Redesigning an antibody against a galactitol-specific IIB component

The target is the galactitol-specific IIB component of a phosphotransferase system from Gammaproteobacteria.

Target sequence: MKIMAVCGHGIGSSFMMEMNIKKALAKIGVDAEVGHTDLASVTPTDADVFVMAKDIAGSCTIDPDKIIVVKNIISVGEFEEKLTAYFNRA

Starting antibody Fv, with each chain numbered sequentially: VH: EVQLVESGGGLVQPGGSLRLSCAASGFTVKDDSIHWVRQAPGKGLEWVASIYLLVDRTYYADSVKGRFTISADTSKNTAYLQMNSLRAEDTAVYYCARVNLDVDYYGLFAMDYWGQGTLVTVSS VL: DIQMTQSPSSLSASVGDRVTITCRASQSIGNELAWYQQKPGKAPKLLIYSASTLQSGVPSRFSGSRSGTDFTLTISSLQPEDFATYYCQQVYIGSITFTFGQGTKVEIK

This is the structural model for those sequences.
Amino acid sequence: MKIMAVCGHGIGSSFMMEMNIKKALAKIGVDAEVGHTDLASVTPTDADVFVMAKDIAGSCTIDPDKIIVVKNIISVGEFEEKLTAYFNRA
Amino acid sequence: EVQLVESGGGLVQPGGSLRLSCAASGFTVKDDSIHWVRQAPGKGLEWVASIYLLVDRTYYADSVKGRFTISADTSKNTAYLQMNSLRAEDTAVYYCARVNLDVDYYGLFAMDYWGQGTLVTVSS
Amino acid sequence: DIQMTQSPSSLSASVGDRVTITCRASQSIGNELAWYQQKPGKAPKLLIYSASTLQSGVPSRFSGSRSGTDFTLTISSLQPEDFATYYCQQVYIGSITFTFGQGTKVEIK
Repeated sequence: MKIMAVCGHGIGSSFMMEMNIKKALAKIGVDAEVGHTDLASVTPTDADVFVMAKDIAGSCTIDPDKIIVVKNIISVGEFEEKLTAYFNRA
Repeated sequence: EVQLVESGGGLVQPGGSLRLSCAASGFTVKDDSIHWVRQAPGKGLEWVASIYLLVDRTYYADSVKGRFTISADTSKNTAYLQMNSLRAEDTAVYYCARVNLDVDYYGLFAMDYWGQGTLVTVSS
Repeated sequence: DIQMTQSPSSLSASVGDRVTITCRASQSIGNELAWYQQKPGKAPKLLIYSASTLQSGVPSRFSGSRSGTDFTLTISSLQPEDFATYYCQQVYIGSITFTFGQGTKVEIK
């Protein structure tokens, strides 16, 4: 299982998203590889799940069923909530 | 109680090497971050290096890039600063400090606990 | 690197005075700034993070504010124990450097 953070710009955005995804995965007990890329470089085969901010999701052509949208990239609680919901939908 | 204890400082000749240690207790270095900050005698604070183990990232000040390496041993809860090709201008008290990563954004990069410092003197 | 221009380099004030120290960042850093106090022979102590949030245990006479790239540390009523050197630090994640201002030495008259 690979999860990709899709970042808009800047090292801080990818750092924050990757850190919060990893914190959330550890708390919910899911083992996954986490990487990061930007919207210009992302392809549908890069990962099984893509996590991105709302403004980036509006420009993204990846299958919406594989996308987790976060509103606040600095809130680890939001990442935990959204990842929990995603892994429970099966 | 959070504590940080630096060790490994001493007198070294220019071009020499030292390894500093930062032994941490009261928190887990894997879950937080460790930073090195130095202060030359009578001078201000200078950030040196940072390690974020959760995301496998290290950062360095330009003045030390290529010469210094920050690392950590999670089994010993200890961070290290390997200093190579030392110069006279590297003479300073070296502090290690923690940044607590268990908070939402607003404390992420402020250094809330500091060690006592260890003196490195680079002199002929 | 983001340059932090801290002023003044030193000041003298009396107990009870309002003291203001400023830092200016060379580019936008949002609220990603911390203030530290350092007494002679001691490690720095965190006073304020996120520009204006007091660290636990710090007296309420300390406050921080931001206007654009200008940041201010204020001591509303200087006490004898506030004799120290104060540093700002930009902690802007976008630059991946965490530079300090040059420091402000506060001396009590």

Every structure described here, and every change in affinity or lack of one, is a computational estimate rather than a measurement.

1. With heavy-chain p.Asp102Leu/p.Leu108Thr and light-chain p.Ile96Gln, predicted affinity falls relative to the starting design, which remains the incumbent. Originally, heavy-chain Leu108 rests against target Met16, light-chain Ile96 meets target Ile11, and heavy-chain Asp102 only grazes target Lys23. The variant cannot be placed reliably on the target, so its contacts are unknown, but making two hydrophobic contact residues more polar is a plausible cost.

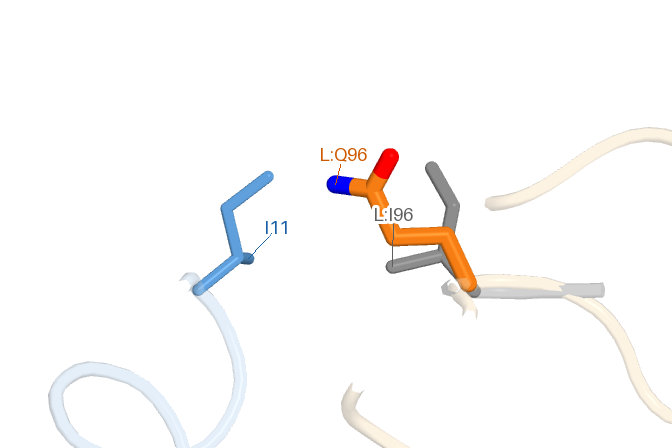
Light-chain p.Ile96Gln beside target Ile11, with the old side chain in gray, the new one in orange and the target in blue. Throughout, dashed lines are the polar contacts of just the one model drawn; the text counts only contacts that most of the models share.

2. Heavy-chain p.Leu101Phe/p.Asp102Ser/p.Phe109Gln plus light-chain p.Ile93Ala makes predicted affinity fall. In the incumbent, heavy-chain Phe109 and light-chain Ile93 both lean on target Phe15, while heavy-chain Leu101 contacts target Met19 and Lys23. No dependable binding arrangement emerges for the variant. A polar glutamine and a small alanine may cover the target's aromatic ring poorly.

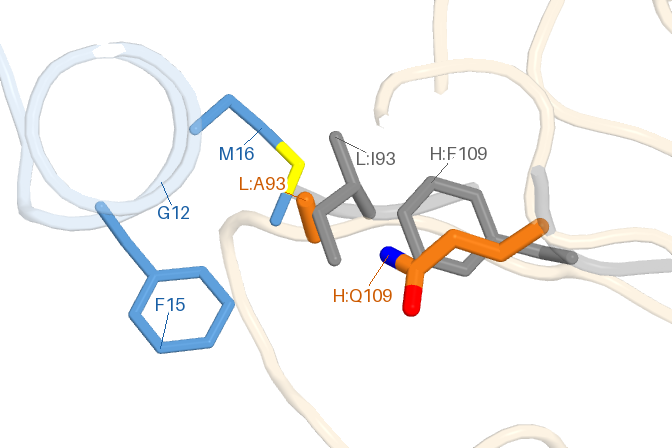
Light-chain p.Ile93Ala and heavy-chain p.Phe109Gln with target Gly12, Phe15 and Met16.

3. This design combines heavy-chain p.Ala110Ser with light-chain p.Val91Phe/p.Gly94Glu, and predicted affinity rises, making it the incumbent. Light-chain Glu94 brushes target Gly10, Ile11 and Gly12, where glycine reached only Gly12. The other two positions make no lasting contact before or after. Elsewhere, heavy-chain Leu54 trades target Lys23 for Met19, and hydrogen bonds to target His36 and Val76 disappear. These contacts do not explain the gain.

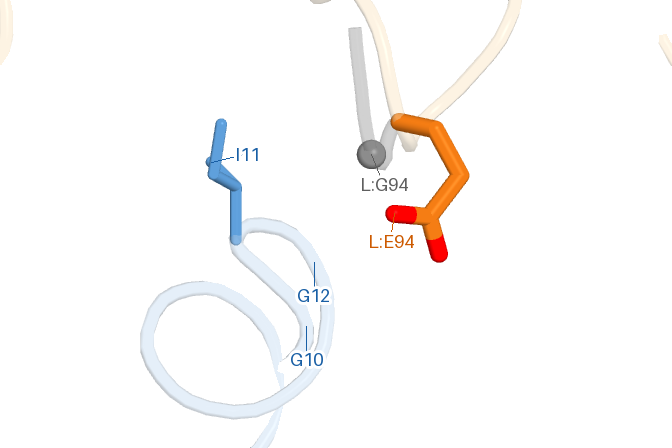
Light-chain p.Gly94Glu near target Gly10, Ile11 and Gly12.

4. After heavy-chain p.Leu54Tyr/p.Arg57Pro/p.Tyr59Lys, predicted affinity falls sharply. The incumbent's Leu54 lies against target Met19 and Lys22, and its Arg57 covers target Phe15 while forming a salt bridge with Glu18. The variant's placement is uncertain, but proline cannot supply that positive charge and may also distort this loop, CDR-H2.

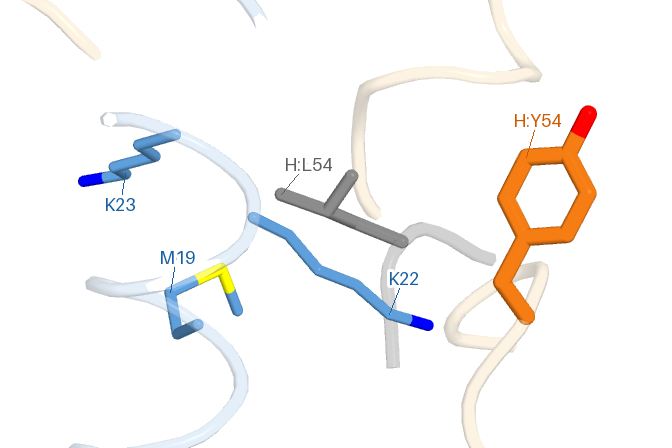
Heavy-chain p.Leu54Tyr, overlaid on the earlier design's pose, with target Met19, Lys22 and Lys23.

5. Heavy-chain p.Leu101Ile/p.Phe109Tyr comes with light-chain p.Ile93Leu, and predicted affinity falls steeply. The original residues touch target Gly12, Phe15, Met19 and Lys23 between them, and no trustworthy model shows what their replacements do. Even conservative substitutions alter fit: isoleucine branches closer to the backbone than leucine, and tyrosine adds a hydroxyl that is costly to bury unpaired. Either could matter here.

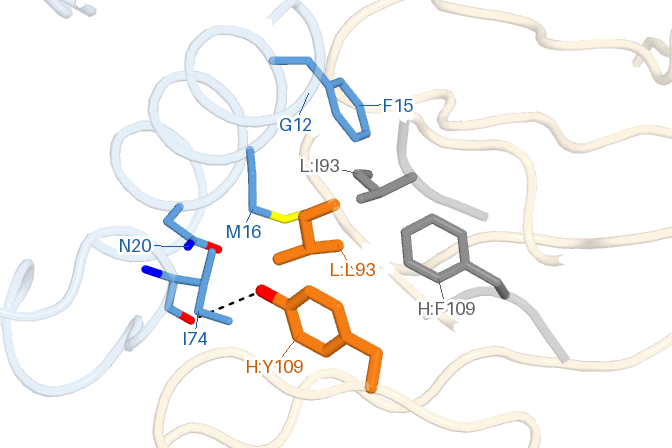
Light-chain p.Ile93Leu and heavy-chain p.Phe109Tyr among target Gly12, Phe15, Met16, Asn20 and Ile74.

6. For heavy-chain p.Leu54Ile/p.Arg57Leu/p.Leu108Glu, the result is a large fall in predicted affinity. With the new complex unresolved, only the old contacts offer clues. Leucine cannot reproduce the salt bridge from the binder's Arg57 to target Glu18, and glutamate brings a charge to where its Leu108 met the nonpolar target Met16.

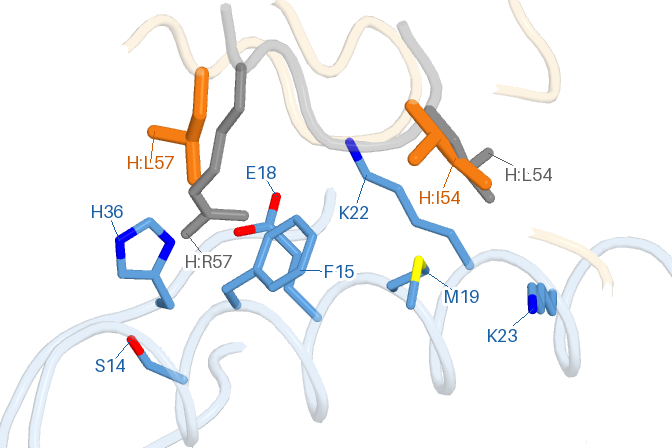
Heavy-chain p.Leu54Ile/p.Arg57Leu with target residues including Phe15, Glu18, Met19 and Lys22.

7. With heavy-chain p.Val29Phe and light-chain p.Glu32Asn/p.Ile93Leu, predicted affinity rises, and all three pass into the incumbent. Light-chain Leu93 keeps the contact with target Gly12 but exchanges Phe15 for Met16. The other two sites have no persistent target contact either way. Heavy-chain Tyr52 and Leu54 gain target Met19 and Lys23 respectively, and heavy-chain Arg57 hydrogen-bonds to the backbone of target Ser14, suggesting a better overall seating. Design 5 also contains p.Ile93Leu, so that substitution alone does not decide the outcome.

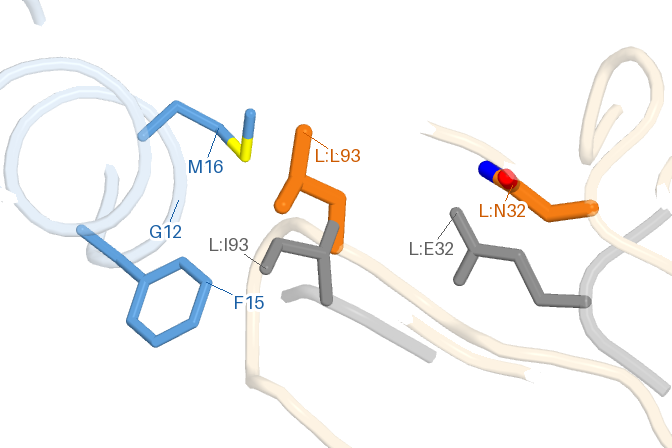
Light-chain p.Glu32Asn/p.Ile93Leu with target Gly12, Phe15 and Met16.

8. Heavy-chain p.Asp32Asn/p.Tyr52Trp/p.Tyr106Asp/p.Met111Phe makes predicted affinity rise sharply, and this design becomes the incumbent. The binder's Trp52 offers a larger ring to the same target pair, Phe15 and Met19. Its Asp106 hydrogen-bonds to the backbone of target Val76, whereas tyrosine merely skimmed Ile74. Positions 32 and 111 still lack steady contacts.

Nearby, heavy-chain Tyr105 leaves target Ile74 and gains a hydrogen bond to Asn20, while heavy-chain Asp104 settles against target Val76, close to the like-charged Glu80. Broader hydrophobic cover and a better-anchored CDR-H3 loop may both help, though no single substitution can take the credit.

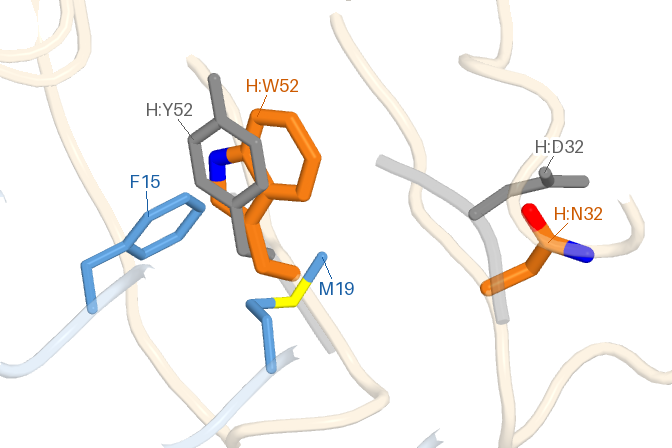
Heavy-chain p.Asp32Asn/p.Tyr52Trp with target Phe15 and Met19.

9. On adding heavy-chain p.Tyr105Phe/p.Asp106Trp/p.Gly107Ile/p.Phe109Val, predicted affinity falls a long way. The incumbent's Tyr105 nestles among target Met16, Met19, Lys23 and Val76, hydrogen-bonding to Asn20 and the Met19 backbone. Phenylalanine, lacking the hydroxyl, meets only target Ser75, and the binder's Ile107 and Val109 hold no contacts. Its Trp106 does reach target Phe15, Met16, Met19 and Ile74, but apparently cannot replace the work of Tyr105 and Phe109.

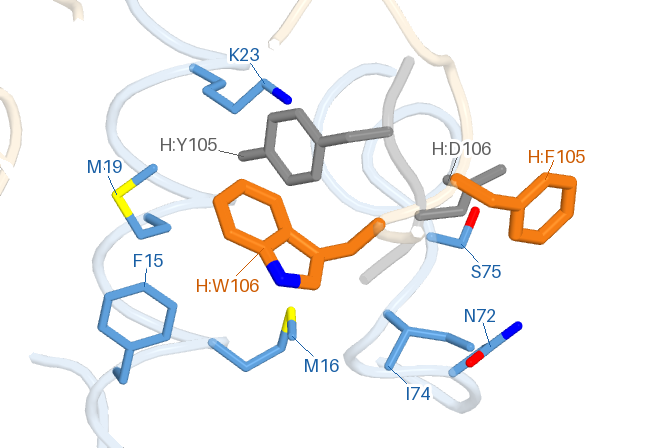
Heavy-chain p.Tyr105Phe/p.Asp106Trp with target residues including Phe15, Met16, Met19, Ile74 and Ser75.

10. This design carries heavy-chain p.Leu54Tyr/p.Tyr59Gly/p.Asp104Thr/p.Tyr105Gln, and predicted affinity falls heavily. The binder's Tyr54 keeps leucine's contacts and adds hydrogen bonds to the target backbone, while Thr104 stays on target Val76 without the charge conflict with Glu80. However, its Gly59 loses target Phe15, and Gln105 retains only a glancing touch on target Val76. Removing two aromatic side chains seems to outweigh the local gains.

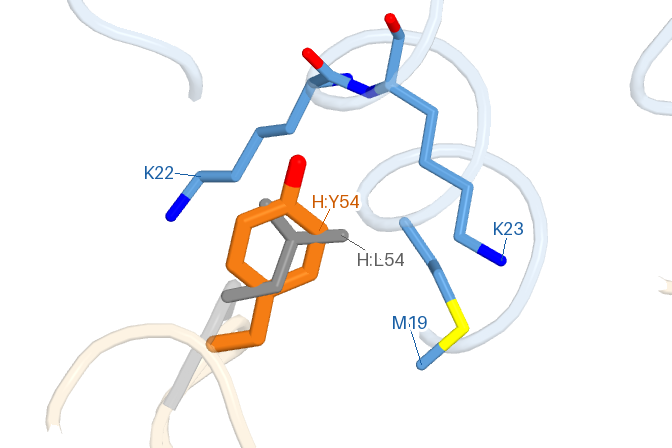
Heavy-chain p.Leu54Tyr beside target Met19, Lys22 and Lys23.

11. With heavy-chain p.Leu101Tyr/p.Asp106Asn and light-chain p.Leu93Val, predicted affinity falls. Heavy-chain Tyr101 preserves leucine's contacts, but the shorter light-chain Val93 loses target Gly12. Heavy-chain Asn106 gives up the bond to the backbone of target Val76, and neighboring Tyr105 loses target Met16 and Asn20. Asparagine is about the size of aspartate, so the charged carboxylate may be what secures this loop.

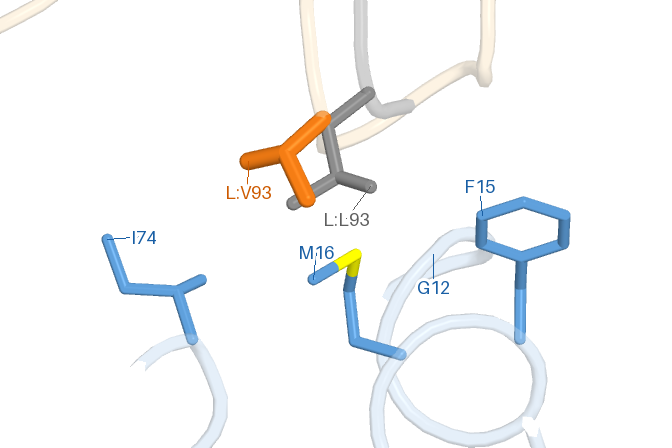
Light-chain p.Leu93Val with target Gly12, Phe15, Met16 and Ile74.

12. Heavy-chain p.Val55Ser/p.Arg57Gly/p.Phe109Tyr brings a steep fall in predicted affinity. All three original residues press against target Phe15, with Val55 and Phe109 also covering target Met19. The variant has no reliable bound structure. Smaller side chains at 55 and 57 probably sacrifice packing along with the salt bridge to target Glu18, and the tyrosine's role remains unseparated, as in design 5.

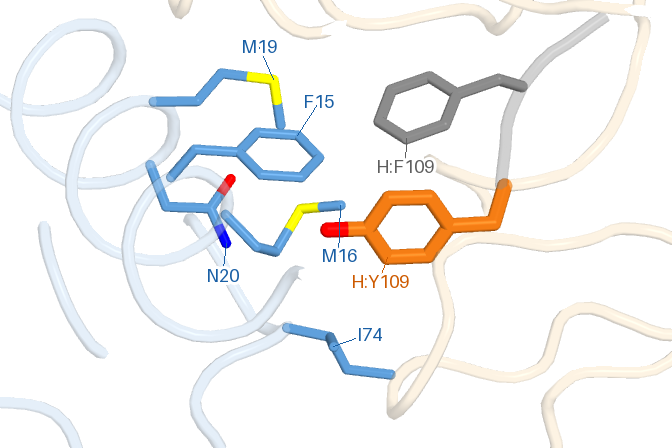
Heavy-chain p.Phe109Tyr among target Phe15, Met16, Met19, Asn20 and Ile74.

13. When heavy-chain p.Asp106Tyr joins light-chain p.Leu93Tyr/p.Ile96Val, predicted affinity falls sharply. The restored heavy-chain Tyr106 lies against target Met19, Lys23 and Val76 but lacks aspartate's hydrogen bond, and heavy-chain Tyr105 loses its bond to target Asn20. Light-chain Tyr93 swaps target Gly12 for Ile74, while light-chain Val96 stays on target Phe15. Extra packing again appears a poor exchange for well-placed hydrogen bonds.

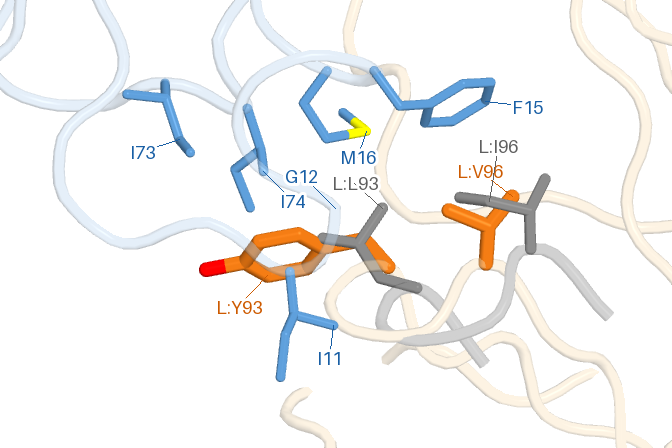
Light-chain p.Leu93Tyr/p.Ile96Val with target residues including Gly12, Phe15, Met16 and Ile74.

14. After heavy-chain p.Leu54Gln/p.Val103Gln/p.Tyr105Ile, predicted affinity falls far below the incumbent's. The binder's Gln54 keeps its backbone hydrogen bond to target Lys22 but loses leucine's packing there and on Met19. Its Ile105 holds none of tyrosine's contacts. A new backbone hydrogen bond from heavy-chain Gln103 to target Lys23 seems too little compensation.

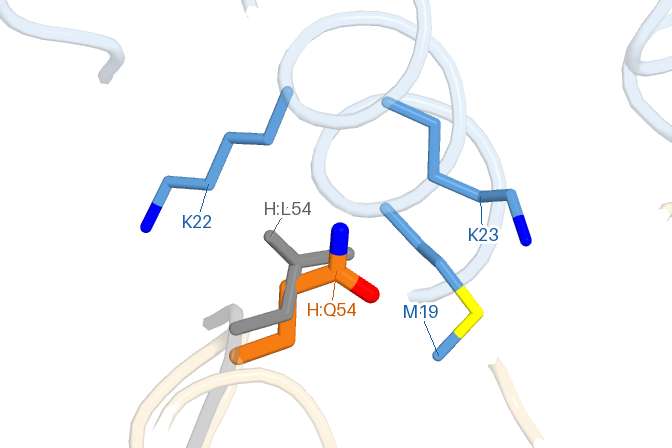
Heavy-chain p.Leu54Gln with target Met19, Lys22 and Lys23.

15. For heavy-chain p.Leu54Ala/p.Asp104Glu/p.Gly107Leu, predicted affinity falls greatly. The binder's Ala54 retains only the backbone bond to target Lys22, and its Glu104 leaves target Val76. Heavy-chain Leu107 now contacts target Met16, Met19 and Lys23, but heavy-chain Tyr105 loses target Asn20 and Val76, and heavy-chain Phe109 loses target Met19. A bulky residue in place of glycine may crowd these neighbors.

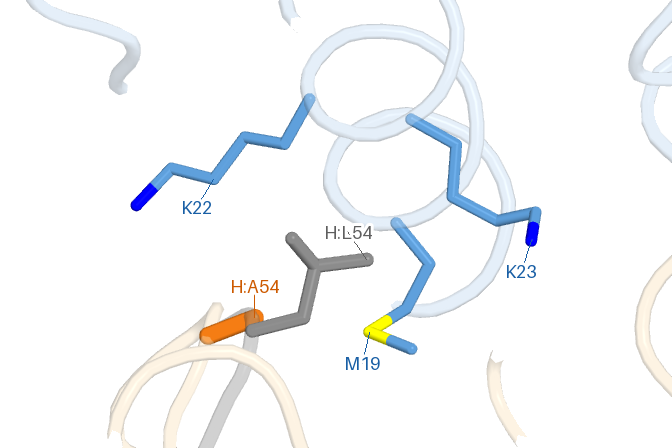
Heavy-chain p.Leu54Ala with target Met19, Lys22 and Lys23.

16. Heavy-chain p.Tyr59Ser/p.Asp104Tyr/p.Tyr105Asn/p.Phe109Asn makes predicted affinity fall steeply. The binder's Ser59, Tyr104 and Asn109 all lose steady contact with the target. Its Asn105 shifts to target Ile74, Ser75 and Val76, and its Asp106 no longer bonds to the target backbone. Small polar side chains probably cannot cover target Phe15, Met16 and Met19 as the rings did.

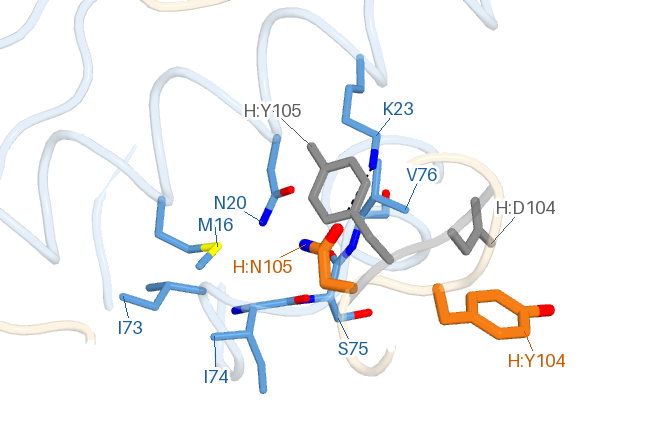
Heavy-chain p.Asp104Tyr/p.Tyr105Asn with target residues including Met16, Asn20, Ile74, Ser75 and Val76.

Design 8 is the best overall, with a confidently modelled interface and a predicted affinity far above the start. It accumulates heavy-chain p.Val29Phe/p.Asp32Asn/p.Tyr52Trp/p.Tyr106Asp/p.Ala110Ser/p.Met111Phe and light-chain p.Glu32Asn/p.Val91Phe/p.Ile93Leu/p.Gly94Glu.

Final sequence: VH: EVQLVESGGGLVQPGGSLRLSCAASGFTFKDNSIHWVRQAPGKGLEWVASIWLLVDRTYYADSVKGRFTISADTSKNTAYLQMNSLRAEDTAVYYCARVNLDVDYDGLFSFDYWGQGTLVTVSS VL: DIQMTQSPSSLSASVGDRVTITCRASQSIGNNLAWYQQKPGKAPKLLIYSASTLQSGVPSRFSGSRSGTDFTLTISSLQPEDFATYYCQQFYLESITFTFGQGTKVEIK

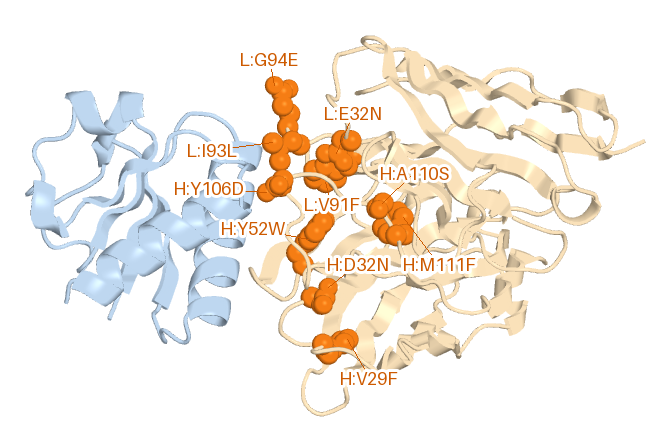
The whole final complex, with the target in pale blue, the binder in pale orange and side chains that differ from the start as orange spheres.

What does this target want? Because substitutions always come in groups, each preference is an inference. The predictions favor hydrophobic cover for the target's helical Phe15, Met16 and Met19, supplied by aromatic heavy-chain Trp52, Tyr59 and Phe109, aliphatic heavy-chain Leu54, Val55 and Leu101, and light-chain Leu93 and Ile96.

Around that patch, they favor specific polar partners on the heavy chain: Arg57 for target Glu18 and Ser14, Asp106 for the backbone of target Val76, and Tyr105, which combines broad packing with a hydrogen bond to target Asn20. Every reliably placed variant of design 8 loses that last bond, and each has lower predicted affinity.

The predictions argue against shrinking the hydrophobic contact residues or making them polar, replacing heavy-chain Arg57, Tyr105 or Asp106, and adding bulk at heavy-chain Gly107. They favor preserving this arrangement over gaining new contacts at its expense.